# Designing a minibinder for a Streptomyces 4'-phosphopantetheinyl transferase domain

This site poses a mixed chemical problem. A target strand offers backbone hydrogen-bonding groups, hydrophobic side chains lie beside it, and charged residues border both. A binder has to cover the greasy surface without stranding polar groups.

The target is a 4'-phosphopantetheinyl transferase domain-containing protein from Streptomyces: MLISDAVRRIPAHLQSAGVDLVDLARFERAVDRCGDSLAFRYFTAHERRIAKEWATEERSAAEVLAHFFGVKESVVKLMGGLPAAGRLADISVAVPDGGWGSEHWTVHLSGPLAPWSRSDHGIVGASARLEDGLALAWAAAPSEGGAP

The starting 69-residue minibinder is: MELIAVIEKDGKIYELKFDKDGMELYAIDPKTGKIIIHDGFYLVDDLSDEEREKYYKIMVEIVKLLVKK

Structure prediction before any mutation:
Amino acid sequence: MLISDAVRRIPAHLQSAGVDLVDLARFERAVDRCGDSLAFRYFTAHERRIAKEWATEERSAAEVLAHFFGVKESVVKLMGGLPAAGRLADISVAVPDGGWGSEHWTVHLSGPLAPWSRSDHGIVGASARLEDGLALAWAAAPSEGGAP
Amino acid sequence: MELIAVIEKDGKIYELKFDKDGMELYAIDPKTGKIIIHDGFYLVDDLSDEEREKYYKIMVEIVKLLVKK
């Protein structure tokens, strides 16, 4: 996907946005080197199951996890940082019925992060593979005034 | 952190600032100091100088496209 096409998918007129680039090959090597400890640390059991179900010959489970990681990092940027008690697993990515091809994914905040999510609108994000072997991920804040 | 560009869109000013060591790029509203876009890169410590230059150009292109939407 061209950079311009990926950016076009990001909503216009955002109050603020977190964006993250992930080198897919580097992330996949990190997962392989660290084994399951990295995957269990950063991802929920649900996310790990989805990554296996969404894997294809052209997109490994580790690549799906890289896209989820990019969305989580984009949420951290949107929040202005991760609270000391918070973990990346407290930011969970839910893929809707449209699956991998969905325009955006739902993000759920749990544990120490739950107070940040104040509205029924929830946080949305997505990630796309660029031609350069990068994932471009993003997350957008709810439209209503967020609390500190 | 280095100011690398100033962009005007629809009467609004955005300052683009780059943290070279962390590979972080910010689009900031100078009137409020609010970060409008925060673009970053994972695993920056392993990047070569050539990769850093390539990815920097990609990061700048993304932020410019977002501001101009």
């Amino acid at each position: 996907m061209l950079i311009s096409d990926a950016v076009r998918r990001i909503p216009a007129h955002l109050q603020s946005a977190g964006v993250d680039l992930v080198d897919l090959a580097r992330f996949e090597r990190a997962v392989d080197r660290c084994g399951d400890s990295l995957a269990f640390r950063y991802f929920t059991a649900h996310e790990r199951r989805i990554a296996k179900e969404w894997a294809t010959e052209e997109r490994s489970a580790a690549e799906v996890l890289a896209h989820f990681f990019g969305v989580k990092e984009s949420v951290v940027k949107l929040m202005g940082g991760l609270p000391a008690a918070g973990r990346l697993a407290d930011i969970s990515v839910a893929v809707p019925d449209g699956g991998w091809g969905s325009e955006h994914w739902t993000v759920h905040l749990s544990g120490p992060l739950a107070p940040w999510s104040r509205s029924d609108h929830g946080i949305v994000g997505a990630s796309a593979r660029l031609e350069d072997g990068l994932a471009l991920a993003w997350a957008a804040a709810p439209s209503e005034g967020g609390a500190p | 952190m280095e100011l690398i560009a100033v962009i005007e869109k629809d009467g609004k000013i955005y300052e683009l600032k780059f943290d070279k060591d962390g590979m972080e790029l910010y689009a900031i509203d100078p009137k409020t100091g609010k970060i409008i876009i925060h673009d970053g890169f994972y695993l920056v410590d392993d990047l070569s100088d050539e990769e850093r230059e390539k990815y920097y150009k990609i990061m700048v292109e993304i932020v410019k496209l977002l501001v101009k939407k």

All structures and outcomes here are model predictions, and none has been checked by experiment. Every edit is in the binder, and each design is compared with the parent sequence, the best one so far.

## The pairing strand and the helix beside it

Problem: Binder F41 packs on target L21, D23 and L134, I58 on target I3 and D132, and I62 on target V7, L21 and L136. What do F41A, I58A and I62L do?

Solution: Predicted binding is weaker. A41 has no steady contact, A58 only grazes the target, and L62 loses target V7. Backbone hydrogen bonds to target A17 and V19 also disappear. Trimming two large side chains together may leave the hydrophobic surface poorly covered.

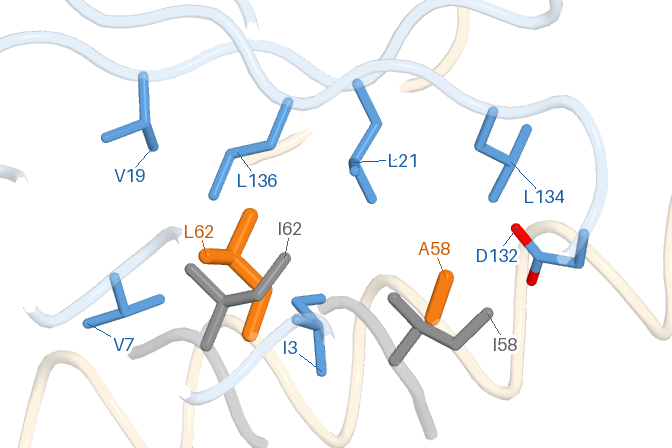
Edits I62L and I58A near target I3, V7, L21 and L136, with old side chains gray, new ones orange and target residues blue. In every panel, a dashed line is a polar contact in that particular model; the text counts only contacts that most of the models share.

Problem: Binder I37, in the pairing strand, only brushes target A17 and V19. How does I37T fare?

Solution: This edit weakens predicted binding. T37 makes the same light contact, but neighboring backbone bonds to target A17 and V19 are lost. A polar hydroxyl here may unsettle the strand pairing.

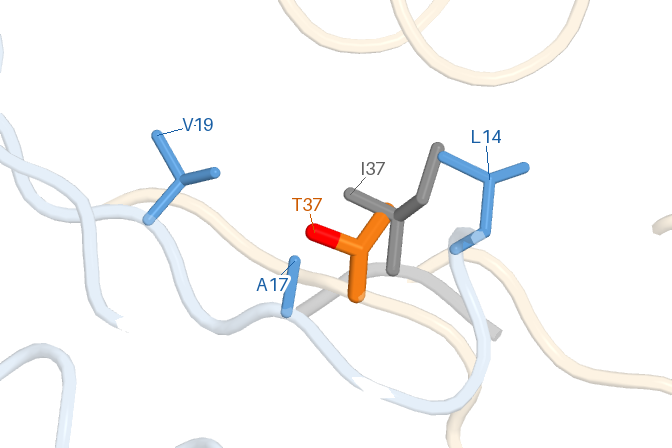
Edit I37T with target L14, A17 and V19.

Problem: Binder F41 rests on target L21, D23 and L134. In the helix, I58 and E61 touch target I3, I58 also meets D132, and M59 grazes L21. What follows from F41H, I58R, M59F and E61K?

Solution: Predicted binding is far weaker, and the model cannot place the binder reliably. Charge and bulk against a hydrophobic patch are plausible causes, but no single edit can be blamed.

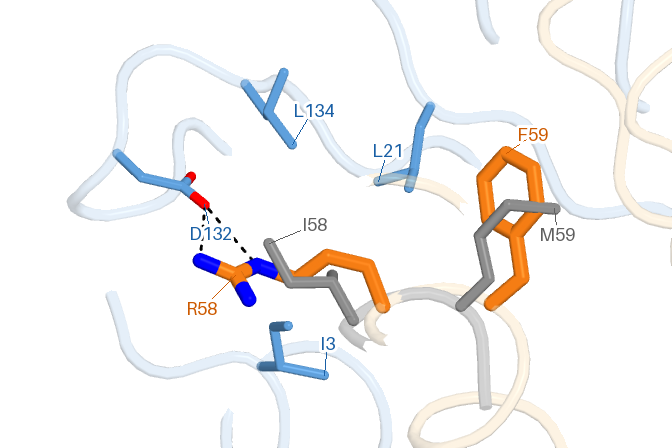
Edits I58R and M59F with target I3, L21, D132 and L134.

Problem: Binder E24 lightly touches target K77, L47 lies against target R26, and I62 contacts target V7, L21 and L136. What happens with E24L, L47I and I62L?

Solution: The design has much weaker predicted binding and no dependable bound structure, so contacts cannot explain it. I62L appears in both this design and the first, though never alone.

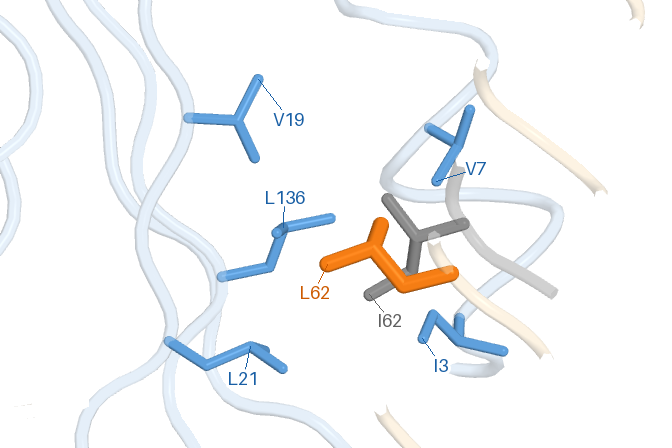
Edit I62L with target V7, V19, L21 and L136.

Problem: Binder E51 forms a salt bridge with target R26 while sitting near D23. Y55 hydrogen-bonds to target D23 and packs on L134, and L65 covers target S4 and V7. Are E51D, Y55F and L65I tolerated?

Solution: Predicted binding is far weaker, with no trustworthy placement on the target. These conservative edits shorten an acid, remove a hydroxyl and put a β-branched residue in a helix, and any of those could matter.

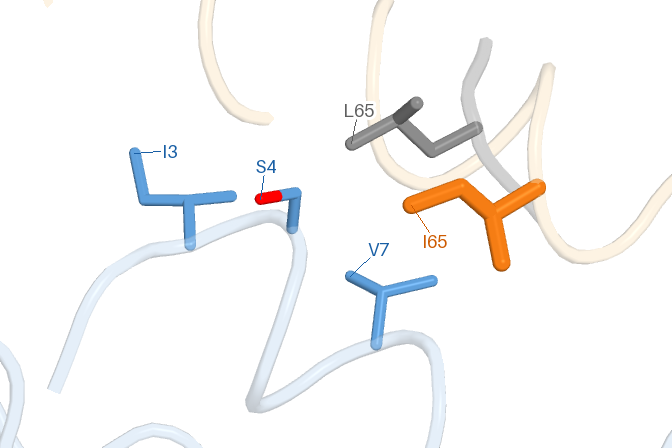
Edit L65I, laid onto the earlier design's pose, with target I3, S4 and V7.

Problem: Near the helix end, binder L66 packs on target V7 and I10. What does L66R do?

Solution: Predicted binding becomes weaker. R66 turns to target V19 and hydrogen-bonds to the backbone of L14, while strand bonds to A17 and V19 are lost. The new bond apparently cannot repay the lost packing and pairing.

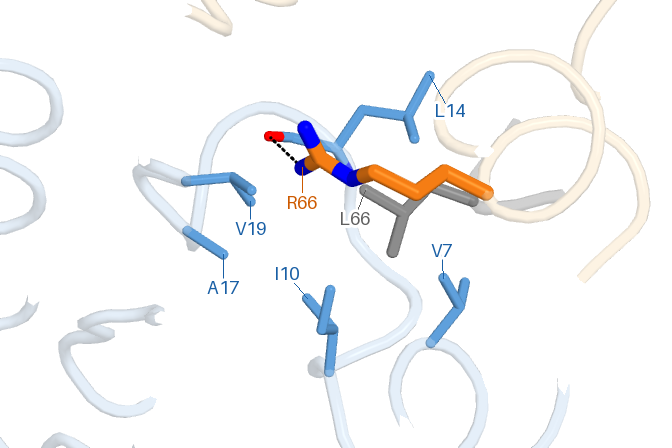
Edit L66R with target V7, I10, L14, A17 and V19.

## The loop after the strand

Problem: Binder Y42 makes a backbone hydrogen bond with target L21 and lays its ring on target F27 and F69. What is the effect of Y42T?

Solution: Predicted binding is stronger, and Y42T enters the parent sequence. T42 keeps the backbone bond, hydrogen-bonds to target D20, and packs on V22 and F69. Binder L43 takes up the contact with target F27. Threonine probably suits this spot because it offers a hydroxyl to the acid and a methyl to the hydrophobic neighbors.

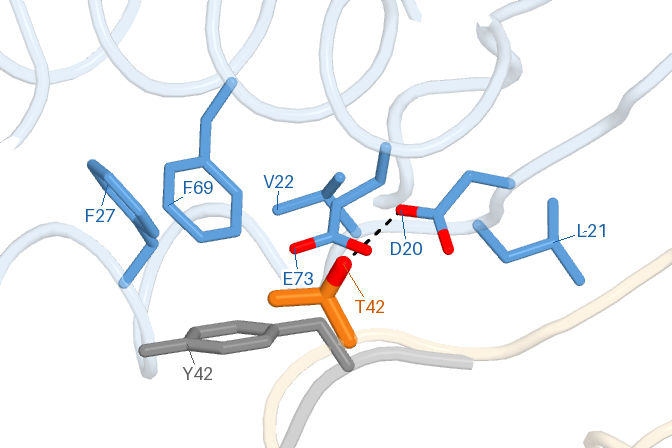
Edit Y42T with target D20, V22, F27 and F69.

Problem: Binder F41 touches target L21, D23 and L134, T42 bonds to target D20, and L47 packs on target R26. How do F41V, T42D and L47M compare?

Solution: Predicted binding is about the same, so the parent sequence stays. V41 touches only target L21, M47 skims R26, and D42 sits close to the like charges of target D20 and E73. A new salt bridge from binder D46 to target R26 may offset the repulsion.

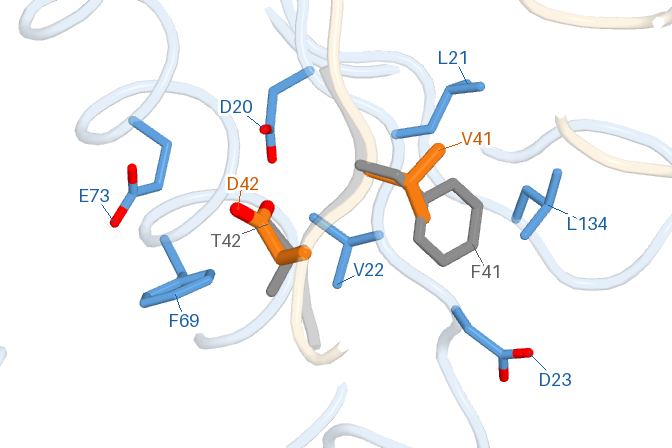
Edits T42D and F41V with target D20, L21, E73 and L134.

## The charged rim and the ends of the strand and helix

Problem: Binder I35 grazes target S16, E51 pairs with target R26 near D23, and K54 rests on target D132. What comes of I35F, E51R and K54Y?

Solution: The result is weaker predicted binding. R51 forms a salt bridge with target D23, Y54 hydrogen-bonds to D132, and F35 brushes K77 and G80. These contacts look reasonable, but giving up the salt bridge to target R26 may cost more than they return.

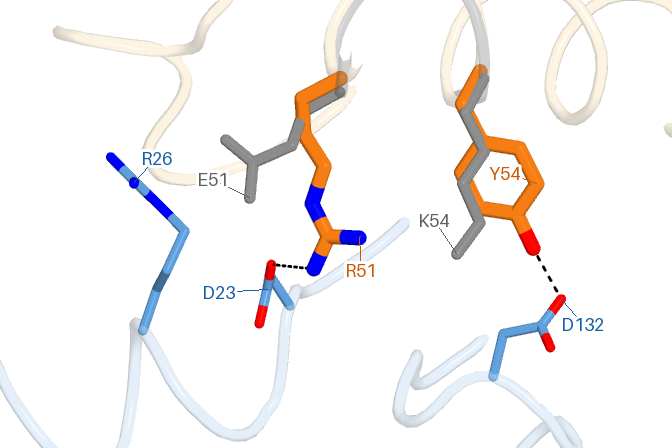
Edits E51R and K54Y with target D23, R26 and D132.

Problem: Binder I36 pairs its backbone with target A17, D39 packs on target V19, and L66 sits on target V7 and I10. What do I36V, D39R and L66T bring?

Solution: Predicted binding is much weaker. R39 hydrogen-bonds to the backbone of target L14 and A17, T66 shifts onto L14, and V36 only grazes Q15. Strand pairing with target A17 and V19 is lost, which probably accounts for much of the damage.

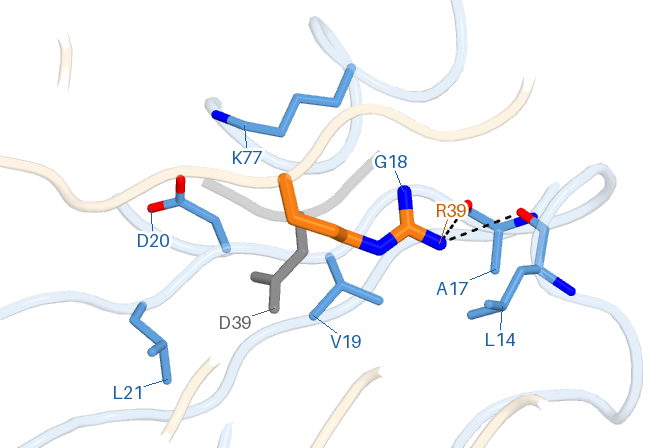
Edit D39R with target L14, A17 and V19.

Problem: Binder F41 and Y55 both meet target D23 and L134, F41 also covers L21, and L66 contacts target V7 and I10. How does a design with F41R, Y55W and L66V do?

Solution: It has far weaker predicted binding. R41 hardly reaches the target, W55 packs on target L21, D23 and L134 without the hydrogen bond to D23, and V66 loses I10. Binder I62 also leaves target V7, suggesting a less well seated helix.

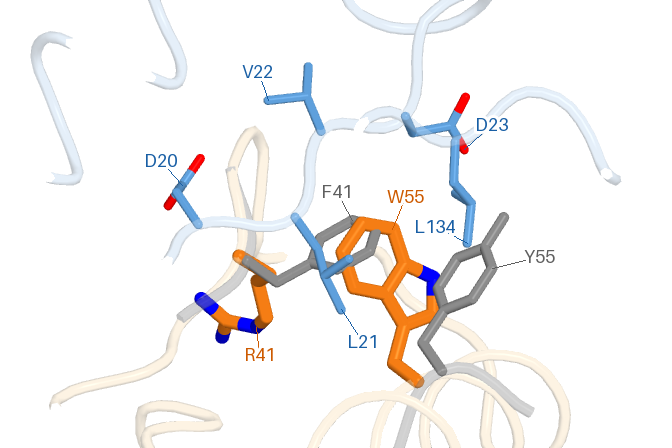
Edits F41R and Y55W with target D20, L21, D23 and L134.

Problem: Binder E51 bridges to target R26, and L65 packs on target S4 and V7. K69 hydrogen-bonds to the backbone of target V7, R8 and I10. What changes with E51D, L65K and K69L?

Solution: Predicted binding is weaker than the parent's. D51 makes no steady contact, probably because it is too short. K65 still packs on target I3, S4 and V7, but L69 merely touches V7, since its side chain cannot donate hydrogen bonds.

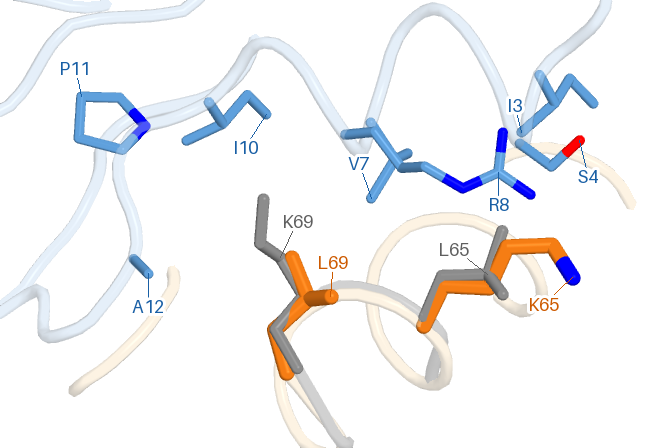
Edits K69L and L65K with target S4, V7, R8 and I10.

Problem: Binder M23 has no steady target contact, I36 pairs with target A17, T42 bonds to target D20, and L66 covers target V7 and I10. What about M23V, I36V, T42F and L66I?

Solution: Together they make predicted binding far weaker. V36 and I66 keep the old contacts, and V23 stays off the target. F42 returns to target F27 and F69 and gives up D20 and V22. That likely undoes the benefit of threonine, though the other edits may contribute.

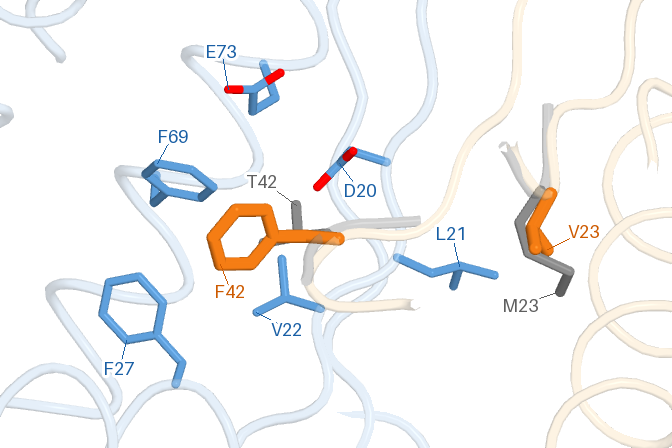
Edits T42F and M23V with target D20, V22, F27 and F69.

## Side chains along the strand and at the chain end

Problem: Binder D39 lies on target V19, L43 on target R26 and F27, and K69 bonds to the backbone of target V7, R8 and I10. What results from D39I, L43G and K69Q?

Solution: Predicted binding is stronger, and all three edits join the parent sequence. I39 packs on target V19, Q69 keeps bonds to V7 and I10, and G43 has no steady contact. Binder Y55 loses its bond to target D23. Replacing an acid with a hydrophobic strand-former beside a valine may explain the gain, but no design isolates it.

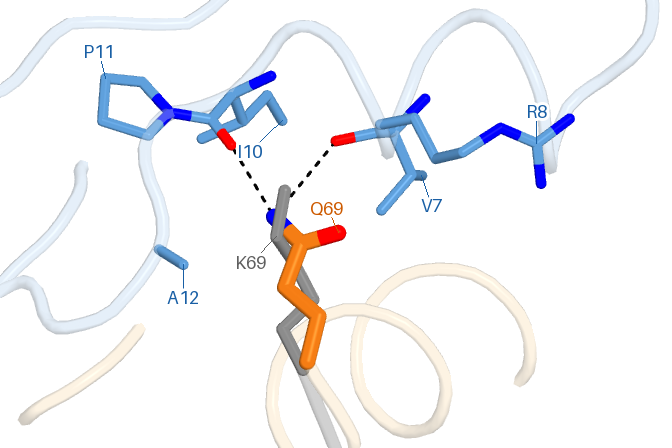
Edit K69Q with target V7, R8, I10 and A12.

Problem: Binder I36 pairs with target A17, F41 covers target L21, D23 and L134, and D45 and V63 have no steady contact. Where do I36L, F41V, D45E and V63A lead?

Solution: They give stronger predicted binding and are carried forward. L36 keeps its backbone bond, V41 touches only target L21, and E45 and A63 remain off the target. Binder Y55 regains its bond to target D23, K54 meets D132, and I58 replaces I62 on L21. The smaller valine may let the helix settle, although F41V also appeared in a design with no gain.

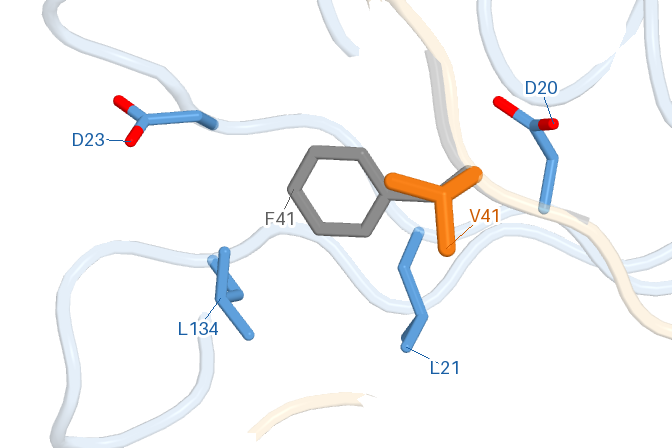
Edit F41V with target L21, D23 and L134.

Problem: Binder I37 is in faint contact with target A17. Does I37V matter?

Solution: Predicted binding is essentially unchanged, and the parent sequence keeps I37. V37 brushes target A17 and V19. Valine is tolerated where the similarly shaped threonine was not, suggesting a preference for nonpolar side chains.

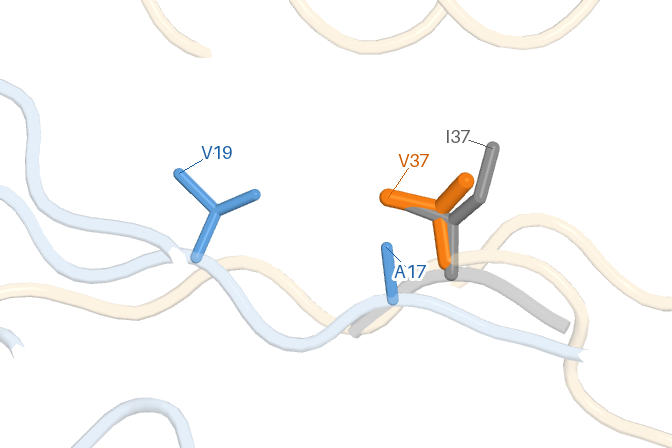
Edit I37V with target A17 and V19.

## The whole interface

The best design carries I36L, D39I, F41V, Y42T, L43G, D45E, V63A and K69Q. Its interface is modelled with confidence, and its predicted binding is far stronger than the starting design's.

Its sequence is: MELIAVIEKDGKIYELKFDKDGMELYAIDPKTGKILIHIGVTGVEDLSDEEREKYYKIMVEIAKLLVKQ

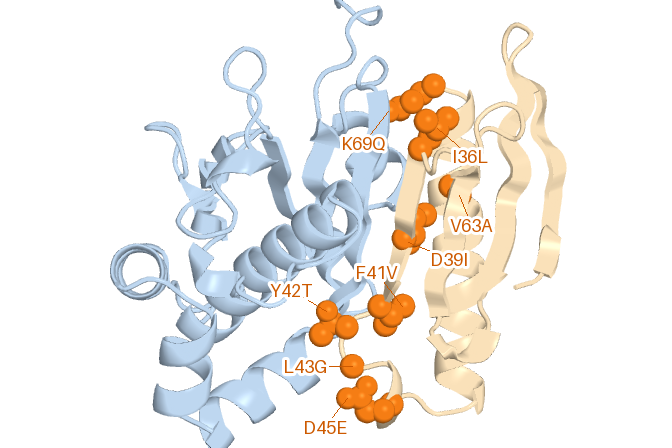
The final complex, with the target pale blue, the binder pale orange and side chains that differ from the start as orange spheres.

The predictions favor a binder strand whose backbone, at positions 36, 38, 40 and 42, pairs with target A17, V19 and L21. Nonpolar side chains suit binder positions 37, 39 and 41, and valine is large enough at 41. At 42, threonine is preferred to an aromatic ring, probably because it serves both target D20 and V22.

On the binder helix, the predictions favor keeping I58, I62, L65 and L66 over the patch formed by target I3, V7, I10, L21 and L136. At the edges they favor E51 reaching target R26, Y55 bonding to target D23, and a hydrogen-bond donor at 69 for the target backbone near I10, though these positions were only edited alongside others. They disfavor threonine at 37, arginine at 66, and any new side-chain contact that comes at the cost of strand pairing.